Engineer: The target is the Asp23 family protein (cell envelope-related function) from Micrococcus terreus.

Target sequence: MTVTVDTPPLTSVDISSAWTTRMGRLARSASRAALVLPGVDAAEVQITGSPSAPVLHVDCAVRGADALDRVTERVTLSIVHSLEELIGVGFAERHITVRHVQLAC

Starting minibinder: SNPHKSLNALFVKKIKKSKDGDDDDDEYLVNIETSEGGKVKKEVVRIKGMKKLRRFFREFVKEFPDERRSKIEDMLDAHLEYLQ

In silico complex, binder last:
Amino acid sequence: MTVTVDTPPLTSVDISSAWTTRMGRLARSASRAALVLPGVDAAEVQITGSPSAPVLHVDCAVRGADALDRVTERVTLSIVHSLEELIGVGFAERHITVRHVQLAC
Amino acid sequence: SNPHKSLNALFVKKIKKSKDGDDDDDEYLVNIETSEGGKVKKEVVRIKGMKKLRRFFREFVKEFPDERRSKIEDMLDAHLEYLQ
């Protein structure tokens, strides 16, 4: 029972190290896949959480005339669907941020 | 190459059915979604062996215009790193 303690989790280092490493590699491949999408200028993907309840973080910078909600939908359908097929479990949480880049050098 | 063709998604899954652990005996499922002229195509390709997977990727890149190939190659290289 850990409800009453202010101390850090009992074993913060050793659990899921292999899973965390594998998710880091998968997230890097997903960020590269996002860069292939038309208009995506930068993309960062992270997968956190646990093997049974993974959490997805996506941060994309886009250029072009498309509305951000259309680009967000395209990124979501492409990235989320493919990652859930690869992991074999759905994401417990999805945090997707898409914004326009300013073209000022 | 087709200037109207775009890559929407590509992901590779290793199927661990080989008993001897040789990566040329492993099998891979490549999931591909492309669009061309507004028409979406989804494919699943089964490839046996890492050498054949690398060859498939090399030929696959040629289906896209030259200006897109560098990003697709970077993506494919990252997928190969993930599989290893």

All structures and binding effects here are computed and would need confirming by experiment.

In the binder, Ala9 grazes target Ser78 and Ser82, and Lys71 grazes target Leu35, Val36 and Val40. Would A9L+K71R loosen its grip?

Analyst: No, the predicted grip tightens greatly, and this becomes the template. Leu9 rests against target Ser78, while Arg71 hydrogen-bonds to the backbone of target Leu35 and Val40. Either could help; this round cannot separate them.

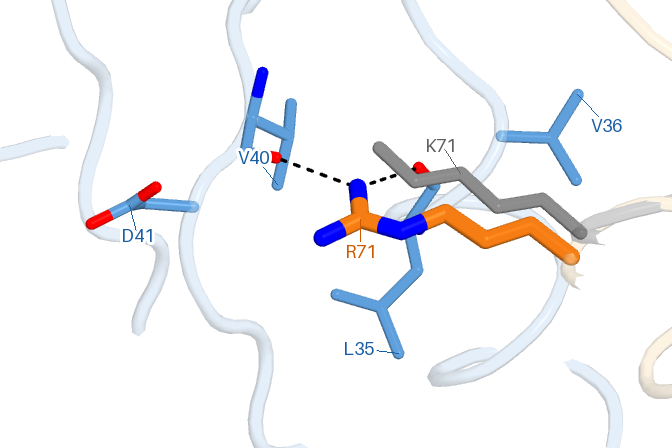
K71R beside target Leu35, Val36, Val40 and Asp41, with the old side chain gray, the new orange and target residues blue. Here and below, any dashes link polar atoms that lie close in one sampled model; the text goes by what most predictions agree on, which may be fewer bonds.

Engineer: Ser6, on the binder's first strand, lies against target Pro38. Does S6Y do anything to binding?

Analyst: Yes, it strengthens predicted binding and joins the template. Tyr6 keeps that contact, probably offering the proline ring a broader surface. Binder Phe11 and Lys13 also gain contact with target Leu86.

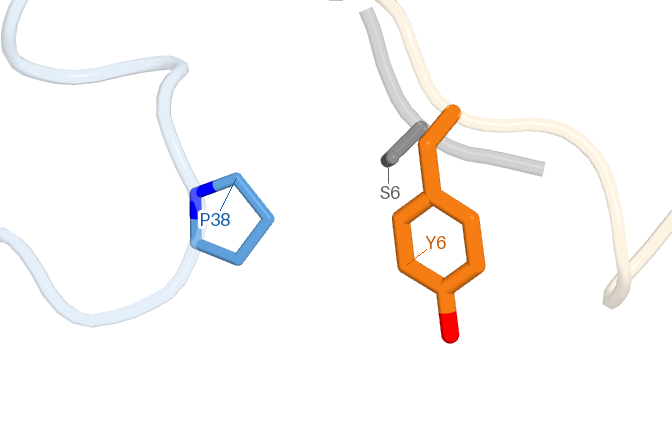
S6Y beside target Pro38.

Engineer: Arg71, on the binder's second helix, bonds to the target backbone at Leu35 and Val40. Is R71F likely to gain or lose affinity?

Analyst: Likely to lose a great deal, so Arg71 stays. No reliable bound arrangement emerges. A bulky ring without hydrogen-bond donors presumably suits those backbone oxygens poorly.

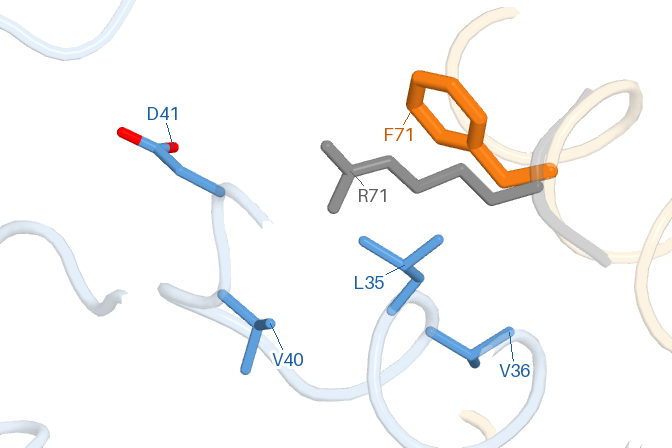
R71F overlaid on the earlier pose, with target Leu35, Val36, Val40 and Asp41.

Engineer: Binder Val12, on the first strand, only brushes target Leu86. Does V12I help, hurt or do neither?

Analyst: It hurts predicted binding and is dropped. Ile12 remains just as peripheral, and binder His79 gains contact with target Ser29, so the contacts don't explain the loss.

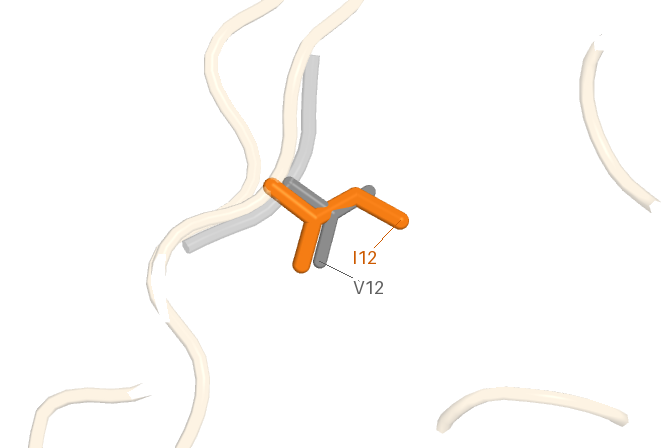
V12I on the binder.

Engineer: Binder Phe11 lies against target Ser82, Glu85 and Leu86. Binder Glu81 touches target Arg25 and forms a salt bridge with Arg28. Does F11T+E81W hurt binding?

Analyst: Yes, badly in the prediction, and the template stands. The binder cannot be placed with confidence. Losing the aromatic packing, the charge pair or both could be responsible.

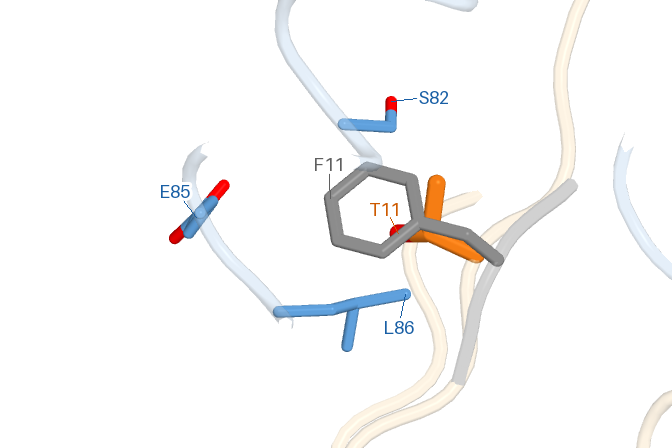
F11T overlaid on the earlier pose, with target Ser82, Glu85 and Leu86.

Engineer: Met75, on the binder's second helix, contacts target Arg32, Ala33 and Val36. Does M75A make the binder stickier?

Analyst: Yes, it is predicted to be stickier and becomes the template. Ala75 touches only target Arg32, which binder Ala78 now also reaches. Binder His79 hydrogen-bonds to target Ser29, and binder Tyr82 gains a backbone hydrogen bond with target Arg22. The smaller side chain may let the helices settle closer.

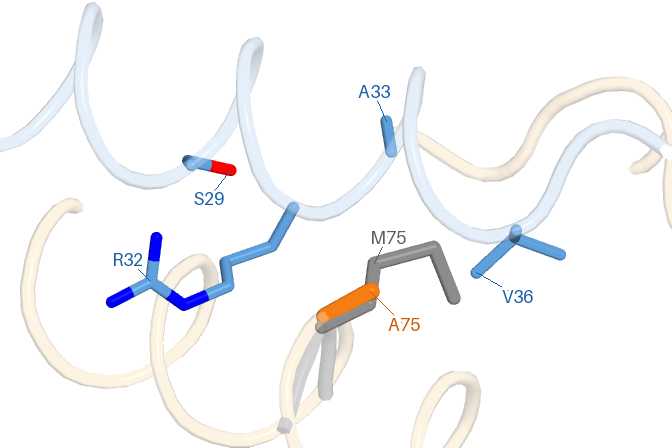
M75A beside target Ser29, Arg32, Ala33 and Val36.

Engineer: Binder Phe11 now rests on target Ser82 and Leu86, while Glu33, on the binder's second strand, skims target Arg74 and Ser78. Would F11Y+E33M loosen the grip?

Analyst: No, the modelled grip stays about the same, and neither is kept. Tyr11 retains both contacts and adds target Glu85, while Met33 finds no lasting partner. The retained ring plausibly does the same job.

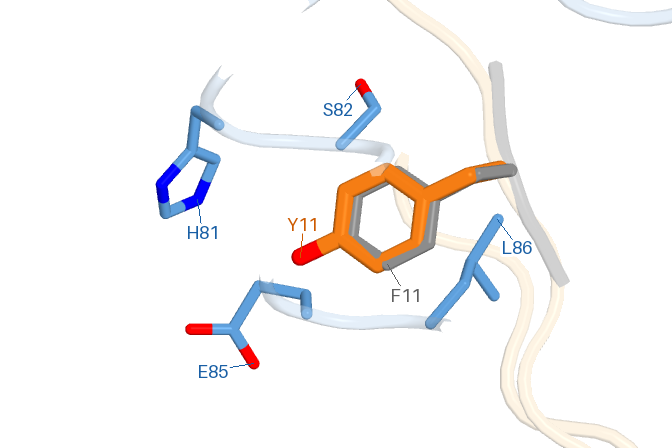
F11Y beside target His81, Ser82, Glu85 and Leu86.

Engineer: Binder Lys13, on the first strand, forms a salt bridge with target Glu85. Does K13Y+E33R, which also replaces that peripheral glutamate, affect binding?

Analyst: Yes, it sharply weakens predicted binding and is discarded. Tyr13 loses the bridge, and Arg33 merely grazes target Leu77. The missing charge pair may matter, as may added positive charge near target Arg74.

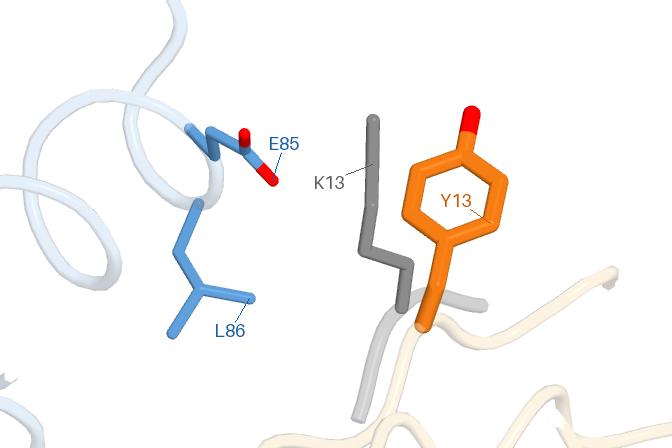
K13Y beside target Glu85 and Leu86.

Engineer: Back to binder Val12, at the fringe of target Leu86. Should V12F gain or lose affinity?

Analyst: It is expected to lose affinity, so valine stays. Phe12 still hardly reaches the target. Binder Lys13 loses its salt bridge and binder Tyr82 its contact with target Leu86, suggesting that extra bulk disturbs the surrounding fit.

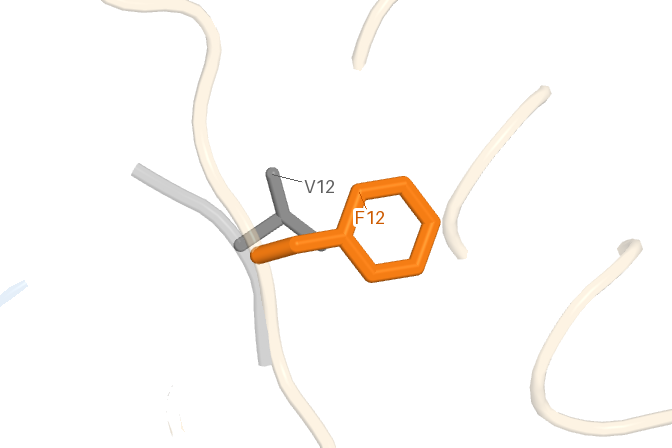
V12F on the binder.

Engineer: Binder Tyr6 sits against target Pro38. How does Y6I rate?

Analyst: Neutral in the prediction, and the template keeps tyrosine. Ile6 covers the same proline, so nonpolar surface seems sufficient without an aromatic ring.

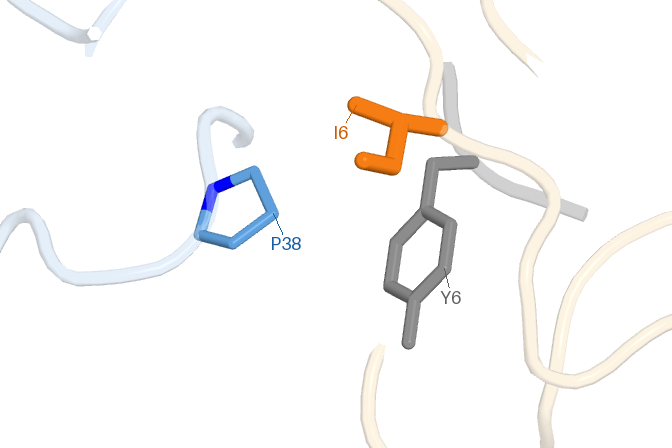
Y6I beside target Pro38.

Engineer: Binder Leu7 contacts target Val36, and the binder's own Val40, on its third strand, brushes target Arg74. Does L7D+V40T hurt?

Analyst: Yes, computed binding weakens, and neither is kept. Asp7 forms a salt bridge with target Arg74, while Thr40 makes no persistent contact. Binder Tyr6, Asn8 and Leu9 all lose contacts, so the new bridge may come at the cost of the strand's packing, though neither substitution is isolated.

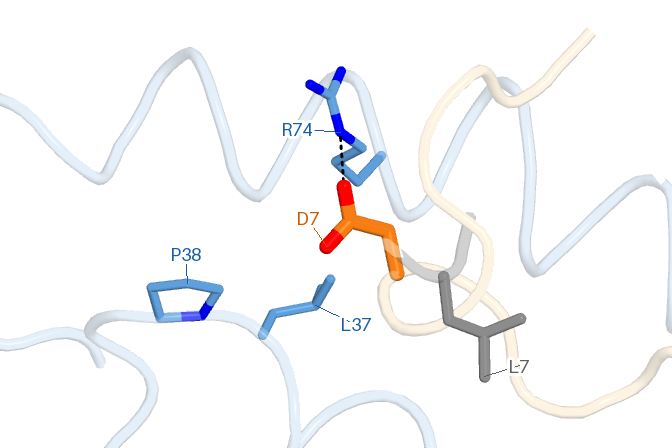
L7D with the old binder overlaid on the new pose, beside target Leu37, Pro38 and Arg74.

Engineer: Binder Ser35, on the second strand, and Gly37, in a loop, have no stable target contacts. Is S35E+G37D stickier?

Analyst: No, it is predicted to be about equally sticky, so the template stands. Glu35 forms a salt bridge with target Arg74, and Asp37 stays unengaged. An exposed charge pair may barely repay the cost of displacing water.

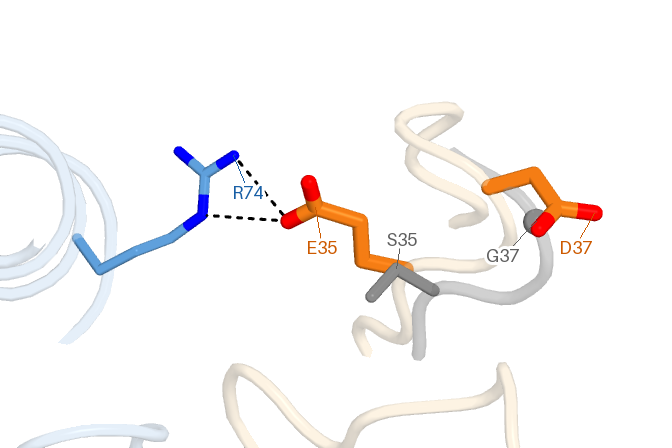
S35E and G37D with target Arg74.

Engineer: Binder Val40 only skims target Arg74. Would V40Q cost any grip?

Analyst: No, the predicted grip holds, and valine stays. Gln40 skims the same arginine, probably too lightly to matter.

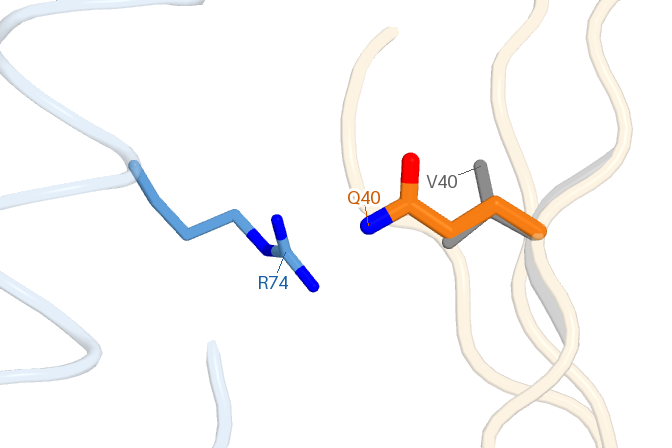
V40Q beside target Arg74.

Engineer: Does V40L, at that same marginal contact, do anything?

Analyst: Not really; it is computed as neutral and isn't adopted. Leu40 has no consistent target contact, which fits a tolerant position at the interface's edge.

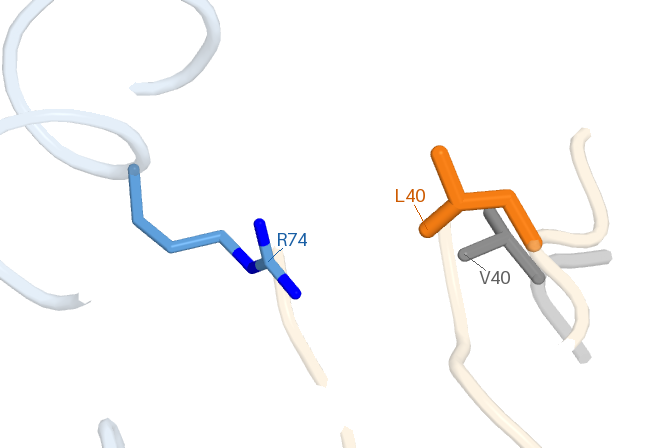
V40L beside target Arg74.

Engineer: Binder Arg71 still bonds to the backbone of target Leu35 and Val40. Would R71K gain or lose affinity?

Analyst: Likely neither; predicted affinity holds, and arginine stays. Lys71 only grazes target Leu35, Val36 and Val40, so those hydrogen bonds appear dispensable. That points to A9L as the source of the first round's gain, although the template has changed since.

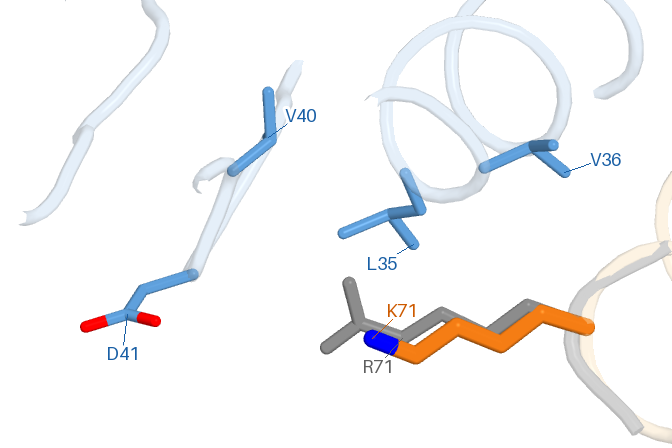
R71K beside target Leu35, Val36, Val40 and Asp41.

Engineer: Binder Leu7 meets target Val36, and binder Phe11 meets target Ser82 and Leu86. Does L7W+F11V help, hurt or do neither?

Analyst: It hurts predicted binding severely and is dropped. Both positions keep their partners, and Val11 adds target Glu85, but binder Asn8 loses target Arg74 and binder Leu9 loses target Ile79. Enlarging one side chain while shrinking the other may unsettle the strand.

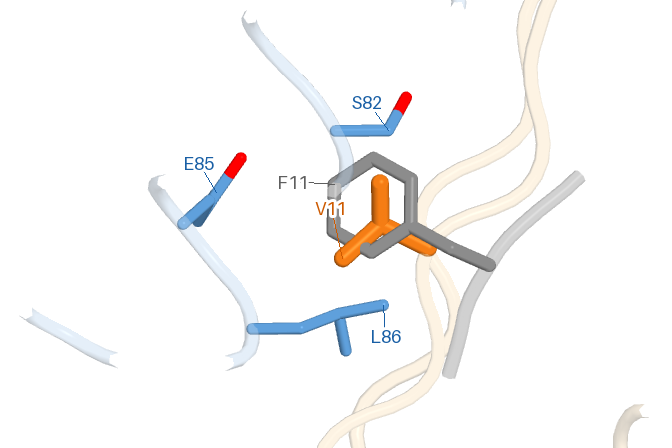
F11V beside target Ser82, Glu85 and Leu86.

Engineer: Which design comes out best?

Analyst: The one carrying S6Y+A9L+K71R+M75A, predicted to bind far better than the start, with a confidently modelled interface.

Final sequence: SNPHKYLNLLFVKKIKKSKDGDDDDDEYLVNIETSEGGKVKKEVVRIKGMKKLRRFFREFVKEFPDERRSRIEDALDAHLEYLQ

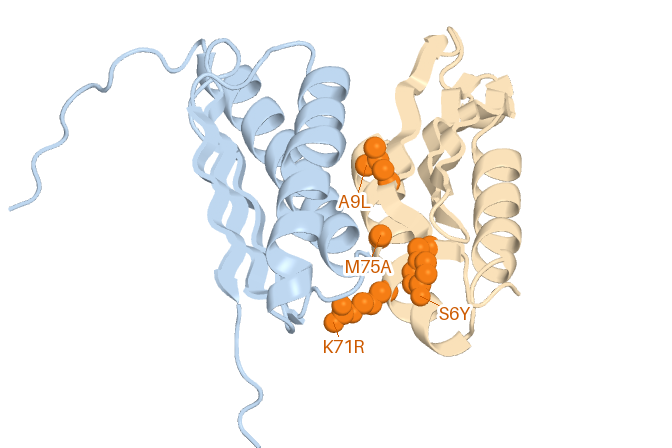
The final complex, with the target pale blue, the binder pale orange and side chains that differ from the start as orange spheres.

Engineer: What does this target want from a binder?

Analyst: The predictions favor a first strand with well-fitted nonpolar surface: tyrosine or isoleucine at 6 against target Pro38, leucine at 7 against Val36, leucine at 9 against Ser78, Ile79 and Ser82, and an aromatic ring at 11 against Ser82 and Leu86. Binder Lys13 adds a charge pair with target Glu85.

On the second helix, they favor arginine or lysine at 71 and a small alanine at 75. Binder Ile72 covers target Val36, binder Ala78 and His79 meet target Ser29, binder Glu81 pairs with target Arg28, and binder Tyr82 lies across target Arg22, Arg25, Leu26 and Leu86.

They argue against phenylalanine at binder position 71 and extra bulk at 12. Aspartate or tryptophan at 7, small residues at 11 and removing the charges at 13 or 81 also look risky, though that evidence comes only from paired substitutions. Extra salt bridges to target Arg74 bring no predicted gain in these variants.